The target is a DUF5678 domain-containing protein from the TACK group of archaea, and the sequence used here may be just one domain of it. Its binding site combines helices, a short stretch of strand and several loops, with hydrophobic side chains bordered by charged ones.

Target sequence: MVKTTIDVDDDLWRRFSLLVLRDRGERRKNEVILELLREYVERGGLSDTNQQQLEQIMRLEDEREAFLRMRERLLQDPNYAGKYVAVFKGKIVGCNEVKEELAETVYGRYGYVPIYIDKVAPKERVVEAPSPELVRP

The starting design was a 72-residue minibinder: GEFYLRFKTKDQAAIYMLILERRPAVKNIDLEENSDGSWTIIFNIVADSEEEALEKVYDILWNADLLLKKQQ

Predicted starting complex, target first:
Amino acid sequence: MVKTTIDVDDDLWRRFSLLVLRDRGERRKNEVILELLREYVERGGLSDTNQQQLEQIMRLEDEREAFLRMRERLLQDPNYAGKYVAVFKGKIVGCNEVKEELAETVYGRYGYVPIYIDKVAPKERVVEAPSPELVRP
Amino acid sequence: GEFYLRFKTKDQAAIYMLILERRPAVKNIDLEENSDGSWTIIFNIVADSEEEALEKVYDILWNADLLLKKQQ
């Protein structure tokens, strides 16, 4: 289940809220929003091939999230630190110093399913100091 | 610098935009239709050099490219 927030125009939100109250009663806005989202997805659906690819990419990103959650622990483990790991269904399923060898092994074992491969290393902050980049016109 | 990724269809481009949107180094993502009907994602990479930026692009896309290309 996903929880998220969106910015909504105040006037649009008031009109929506009034109509939902009129038509459905109180506390039905979430239900109506979900029905509208479902209708949009069904109306503009992807081809079967593109839908399958989207689902696999979404699962691949889930495996990346799992890797990110375990990265600090893996950095402290000499068996993993500085090596590549493969994550499948939220678990480590392989480890190798060479990225391409790890990929060949895990895709050979499990098939072409969403497996995330990355190096167990500290990531540098991407955010730079604010002032030097912006400073001099 | 500014980077371009070309796709045959809008749907394929949209799928890869999901990957790009989740990376902090990626900025200013945009999508354009080319005159031949293909689609281009345009984006910037926060990096210290063009070589580093290119390496980041490769690293961001590597897992998805591998997974999807092996299924073809």
């Amino acid at each position: 289940m996903v929880k998220t927030t969106i910015d909504v125009d105040d006037d649009l939100w008031r009109r929506f809220s009034l109509l939902v109250l009129r038509d459905r009663g109180e506390r039905r806005k979430n239900e109506v929003i979900l029905e509208l989202l479902r209708e949009y997805v069904e109306r503009g659906g992807l081809s079967d091939t593109n839908q399958q690819q989207l689902e696999q990419i979404m699962r691949l990103e889930d495996e990346r999230e799992a890797f990110l959650r375990m990265r600090e622990r893996l950095l402290q483990d000499p068996n993993y630190a500085g090596k590549y790991v493969a994550v499948f269904k939220g678990k480590i399923v392989g480890c190798n110093e060479v990225k391409e060898e790890l990929a060949e092994t895990v895709y050979g074992r499990y098939g072409y399913v969403p497996i995330y491969i990355d190096k167990v290393a500290p990531k540098e902050r991407v955010v730079e100091a604010p002032s030097p980049e912006l400073v001099r016109p | 610098g500014e980077f371009y990724l070309r796709f045959k269809t809008k749907d394929q481009a949209a799928i890869y935009m999901l990957i790009l949107e989740r990376r902090p180094a990626v900025k200013n993502i945009d999508l354009e239709e080319n005159s031949d009907g293909s689609w281009t994602i345009i984006f910037n990479i926060v990096a210290d050099s063009e070589e580093e930026a290119l390496e980041k692009v490769y690293d961001i896309l590597w897992n998805a490219d591998l997974l999807l290309k092996k299924q073809q």

Every structure and binding effect described here was computed, and none was measured.

In the starting model, the binder's first helix lay along the target from Leu46 to Glu65. Its second helix reached target residues including Leu60, Tyr107 and the stretch from Tyr112 to Ile117. At each step, a script mutated the parent sequence, meaning the best design so far.

## Step 1: Glu2Arg/Pro24Glu

Where Glu2Arg/Pro24Glu was made, the binder's predicted affinity climbed. Position 2, in the binder's first strand, had no stable contact with the target before or after. In a binder loop, Pro24 had grazed target Val126, while Glu24 found no lasting partner. These contacts did not explain the gain, and neither mutation could be credited alone. Both entered the parent sequence.

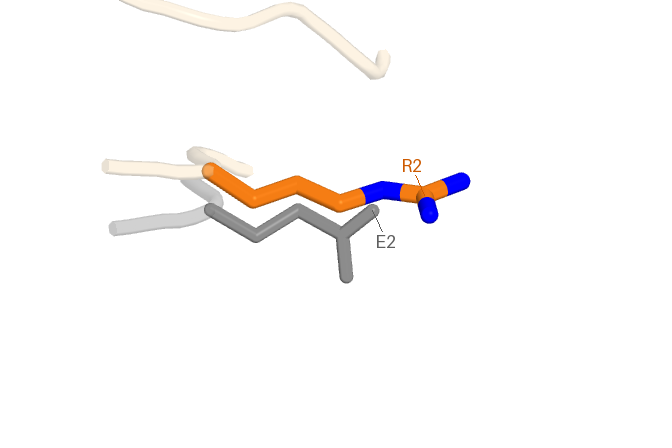
Glu2Arg, with the old side chain gray and the new one orange; target residues, blue in close-ups, are too distant to appear here. These views use one predicted model apiece and draw its polar contacts as dashes; the text counts only contacts that most of the models share.

## Step 2: Leu18Tyr

Predicted binding to the target, given Leu18Tyr, rose. Leucine in the binder's first helix had only brushed target Leu54, whereas tyrosine settled against target Leu54, Met58 and Glu61. The larger ring probably covered hydrophobic surface that leucine could not reach, with a polar tip suited to the charged edge. Binder Gln12 also gained a hydrogen bond to target Asn50. The mutation was kept.

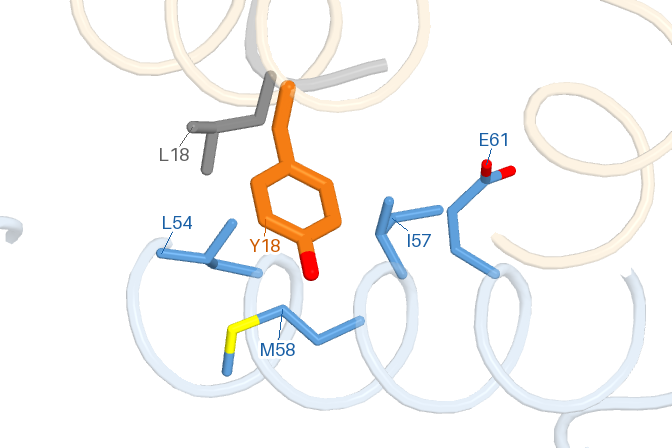
Leu18Tyr with target Leu54, Ile57, Met58 and Glu61.

## Step 3: Ile19Val

Next came Ile19Val, and modelled binding held. Isoleucine in the binder's first helix had rested on target Ile57; valine, one carbon smaller, only skimmed target Ile57 and Glu61. The closer contact apparently contributed little. The parent sequence stayed as it was.

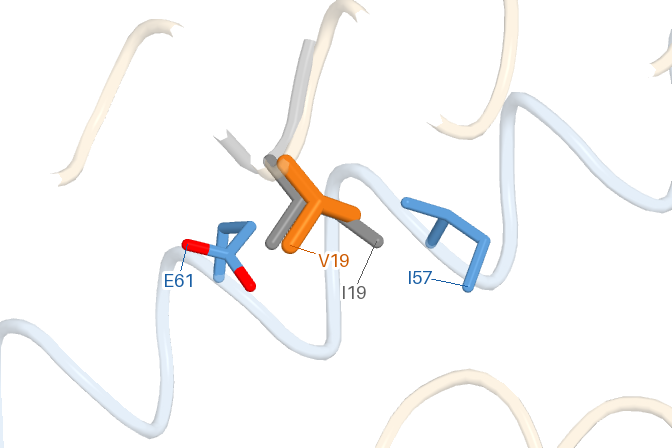
Ile19Val with target Ile57 and Glu61.

## Step 4: Arg23Trp/Leu54Phe

With Arg23Trp/Leu54Phe, predicted affinity slipped. The binder's loop residue Arg23 had formed a salt bridge with target Glu61 while leaning against the like-charged target Arg64. Tryptophan kept the Arg64 contact but could not supply the bridge, a plausible cost. Binder position 54, in the second helix, made no stable target contact in either form, though its effect could not be separated. Neither mutation was kept.

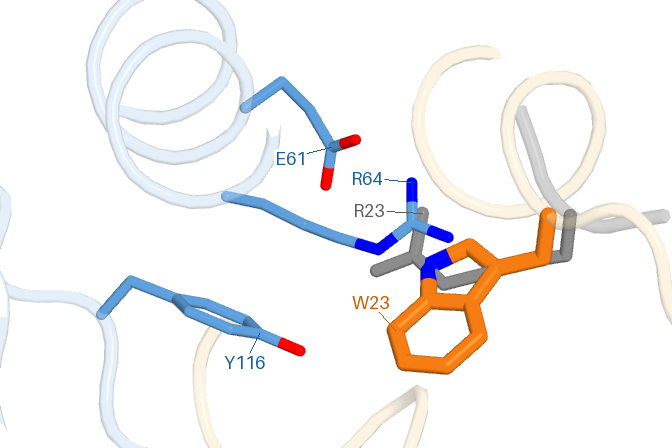
Arg23Trp with target Glu61, Arg64 and Tyr116.

## Step 5: Tyr4Ile/Asn63Met

Computed binding, given Tyr4Ile/Asn63Met, dropped. Asn63, in the binder's second helix, had touched target Leu60 and Tyr116 and hydrogen-bonded to the backbone of target Ile117. Methionine lay against the same residues without that bond, which may have left a backbone polar group unsatisfied. Binder Leu67 also lost contact with target Tyr107. Binder position 4 stayed off the interface but could have mattered to the fold. The pair was discarded.

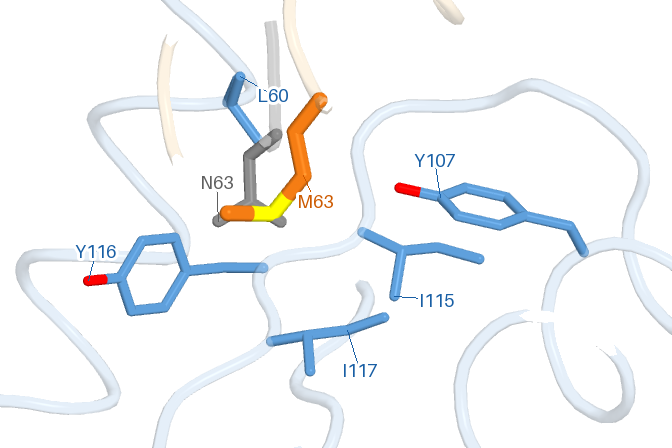
Asn63Met with target Leu60, Tyr107, Ile115, Tyr116 and Ile117.

## Step 6: Tyr4Arg/Ala64Phe

For Tyr4Arg/Ala64Phe, the prediction was weaker binding. Ala64, in the binder's second helix, had lightly touched target Ile57 and Leu60. Phenylalanine pressed against both and against target Glu61, but the binder shifted, and its Tyr18, Asn63 and Leu67 lost contact with target Leu54, Leu60 and Gln56, respectively. The ring may have acted as a wedge, although binder Tyr4, away from the target, was again replaced too. Neither change was retained.

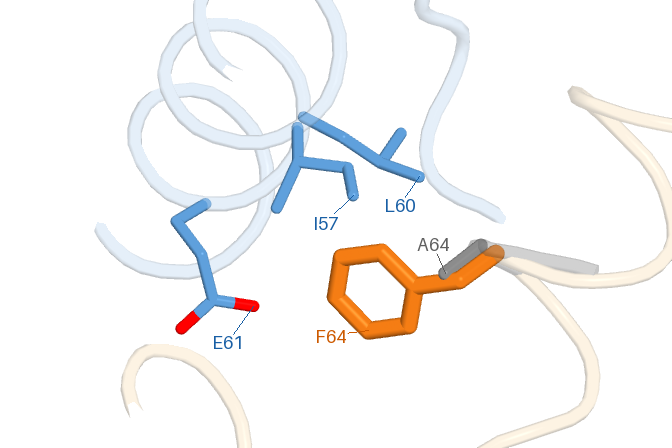
Ala64Phe with target Ile57, Leu60 and Glu61.

## Step 7: Phe7Tyr

Where Phe7Tyr was made, expected affinity was preserved. Neither ring at this position in the binder's first strand engaged the target steadily, so the added hydroxyl seemed to have little to offer. The parent sequence kept phenylalanine.

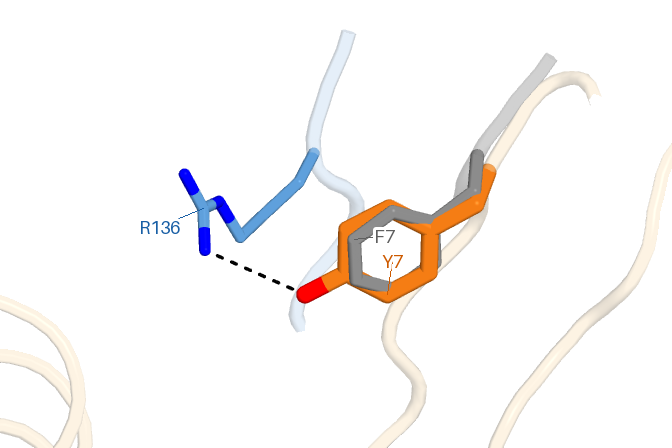
Phe7Tyr with target Arg136.

## Step 8: Arg2Gly

Modelled binding, given Arg2Gly, stayed level. The binder's arginine had held no stable target contact, and glycine merely grazed target Val135 and Pro137. Since removing the side chain made little difference, arginine itself was probably not the source of the gain in step 1. Arg2 nevertheless remained in the parent sequence.

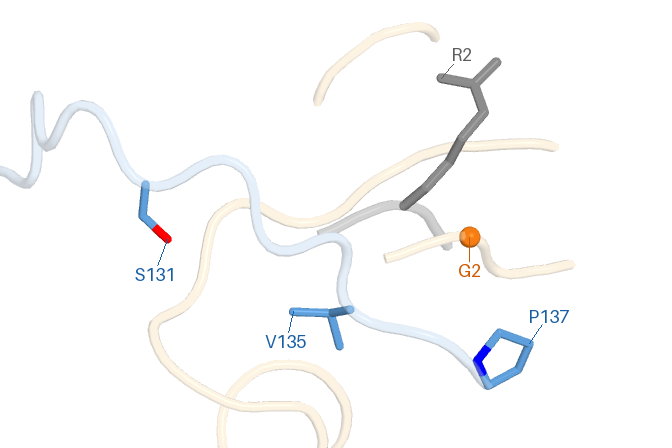
Arg2Gly with target Ser131, Val135 and Pro137.

## Step 9: Tyr18Lys

Tyr18Lys followed, and predicted binding worsened sharply. Lysine still reached target Leu54 and Met58 but lost tyrosine's contact with target Glu61, forming no salt bridge to it despite the opposite charge. A flexible, charged chain was probably a poor substitute for a broad ring on this largely hydrophobic patch. A new salt bridge between binder Arg22 and target Asp62 did not compensate, and Tyr18 stayed.

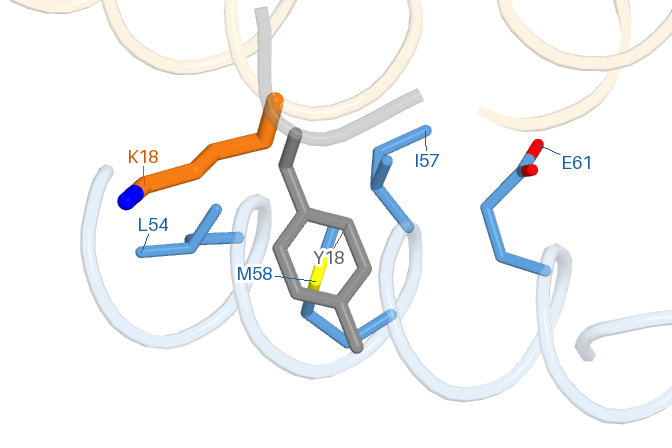
Tyr18Lys with target Leu54, Ile57, Met58 and Glu61.

## Step 10: Ile19Tyr/Asp48Trp

With Ile19Tyr/Asp48Trp, computed affinity fell. Binder Tyr19 reached beyond target Ile57 to Leu60 and Glu61, but binder Tyr18, Asn63 and Leu67 lost their respective contacts with target Glu61, Leu60 and Tyr107. The new ring may have competed with its neighbours for the same surface. In a binder loop, Trp48 also gave up aspartate's contact with target Val127, so either mutation could have been responsible. Both were dropped.

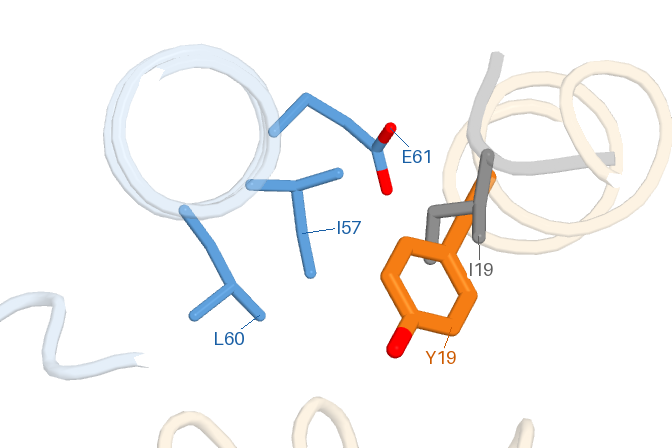
Ile19Tyr with target Ile57, Leu60 and Glu61.

## Step 11: Leu5Val

Predicted binding, given Leu5Val, was about the same. This position in the binder's first strand had no persistent target contact with either side chain, and the smaller one appeared to be tolerated. The parent sequence was unchanged.

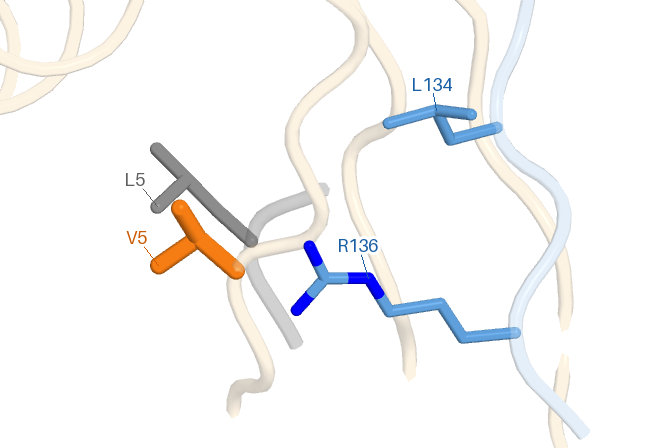
Leu5Val with target Leu134 and Arg136.

## Step 12: Val57Ile/Leu61Tyr

For Val57Ile/Leu61Tyr, the modelled result was much weaker binding. Neither position in the binder's second helix contacted the target steadily before or after, and binder Tyr18 even gained contact with target Ile57. The contacts left the loss unexplained, though extra bulk might have strained the binder's own packing. The pair was discarded.

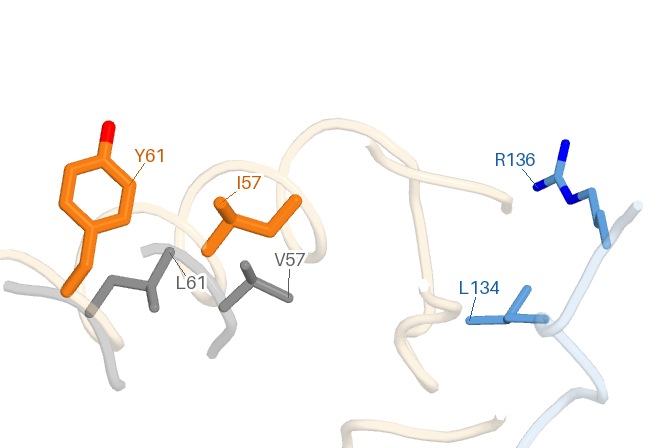
Val57Ile/Leu61Tyr with target Leu134 and Arg136.

## Step 13: Arg6Pro/Ile19Val

Where Arg6Pro/Ile19Val was made, predicted affinity climbed. Binder Val19 again only skimmed target Ile57 and Glu61, while position 6, in the binder's first strand, had no stable target contact in either form. Ile19Val alone had been neutral on this same parent sequence, which pointed to proline, by itself or together with valine. Proline may have restricted the backbone helpfully, but the contacts offered no explanation. Both mutations were carried forward.

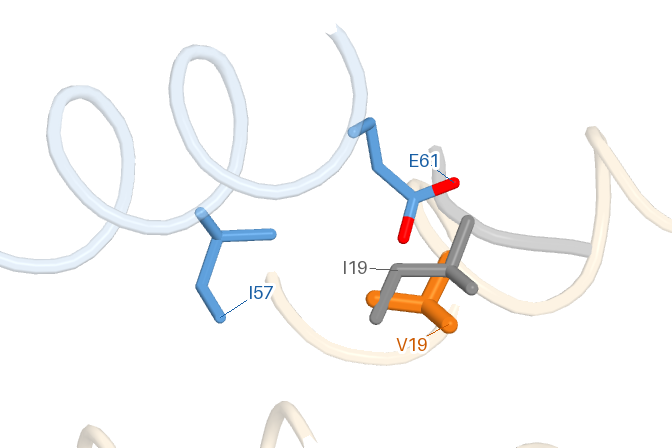
Ile19Val beside target Ile57 and Glu61.

## Step 14: Asp48Lys/Glu50Asp

Computed binding, given Asp48Lys/Glu50Asp, stayed level. Binder position 48 traded a glancing touch on target Ser131 for firmer contact with target Val127. Position 50, in the binder's second helix, moved from target Leu134 to Ser131 and Pro132, and the binder shifted on the target. This target loop seemed to accept either arrangement. Neither mutation was adopted.

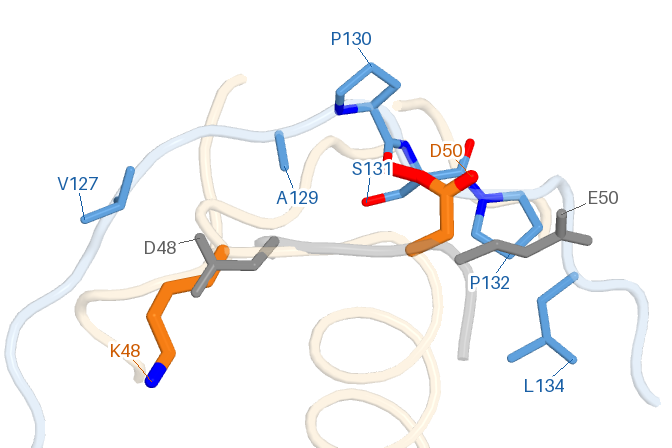
Asp48Lys/Glu50Asp with target Val127, Ala129, Pro130, Ser131, Pro132 and Leu134.

## Step 15: Arg23Tyr

Then came Arg23Tyr, and predicted binding worsened. Tyrosine lay against target Arg64 and hydrogen-bonded to it, removing a close pairing of positive charges, and binder Asp59 gained a salt bridge with target Lys99. However, the bridge from position 23 to target Glu61 disappeared, as it had with tryptophan. This single mutation strengthened the inference that the bridge was worth more than relief from the nearby repulsion. Arg23 was retained.

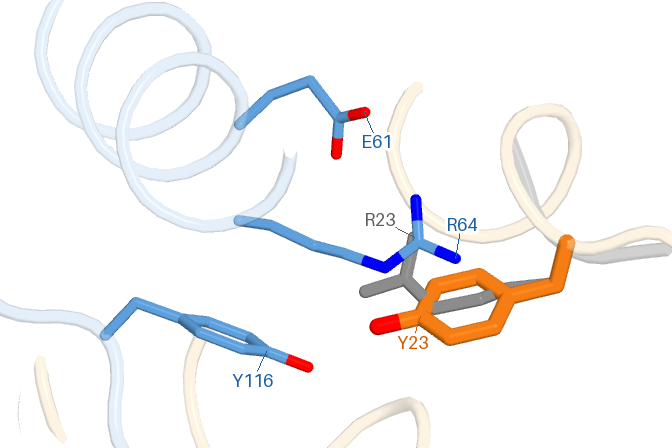
Arg23Tyr with target Glu61, Arg64 and Tyr116.

## Step 16: Ser49Ala/Leu67Phe

With Ser49Ala/Leu67Phe, expected affinity slipped. Leu67, in the binder's second helix, had nestled among target Gln56, Leu60, Tyr107, Val113 and Pro114. Phenylalanine lost the Leu60 contact, as did binder Asn63, suggesting that a flat ring fitted this pocket less well than branched leucine. Ala49, in a binder loop, brushed target Leu134 where serine had had no stable partner, and its share of the result was unknown. Neither change was kept.

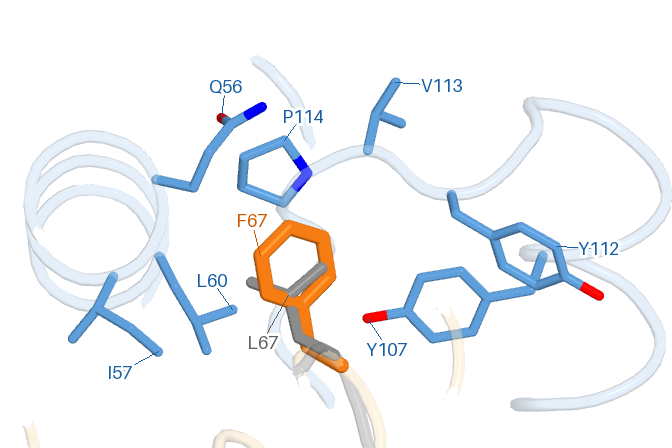
Leu67Phe with target Gln56, Ile57, Leu60, Tyr107, Tyr112, Val113 and Pro114.

## The resulting design

The best design came from step 13 and carried Glu2Arg/Arg6Pro/Leu18Tyr/Ile19Val/Pro24Glu: GRFYLPFKTKDQAAIYMYVLERREAVKNIDLEENSDGSWTIIFNIVADSEEEALEKVYDILWNADLLLKKQQ

Its predicted binding was far better than the starting design's, and its interface was modelled with confidence. In this model, binder Arg2 made a backbone-to-backbone hydrogen bond with target Leu134 and rested against target Val135, while binder Glu24 formed a salt bridge with target Lys123. These contacts had not been stable when the two mutations first appeared.

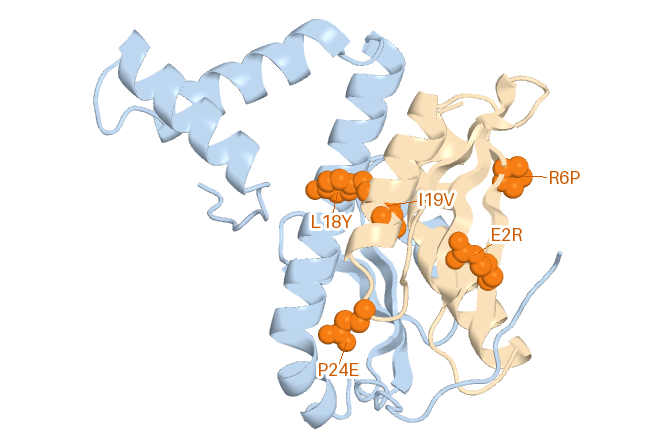
The whole final complex, with the target pale blue, the binder pale orange and side chains that differ from the start as orange spheres.

Against this target, the predictions favor two helices with closely fitted hydrophobic faces and well-placed polar groups. On the binder's first helix, that means Ile15 against target Leu54 and Ile57, and tyrosine at 18, in preference to leucine or lysine, across target Leu54, Met58 and Glu61. In the following loop, they favor arginine at 23, able to pair with target Glu61. On the second helix, they favor asparagine at 63 for the target's Ile117 backbone, a small residue at 64 and leucine at 67, although these preferences come from paired mutations. Binder Asp11, Trp62, Leu66, Leu68, Lys70 and Gln71 also carry the modelled interface but were never varied.

The predictions argue against lysine at binder position 18 and aromatic replacements at 23, and more tentatively against large rings at 19, 64 and 67 or added bulk at 57 and 61 together. They favor keeping Pro6 and Glu24, whose individual roles remain uncertain, and avoiding larger side chains that gain contacts at their neighbours' expense.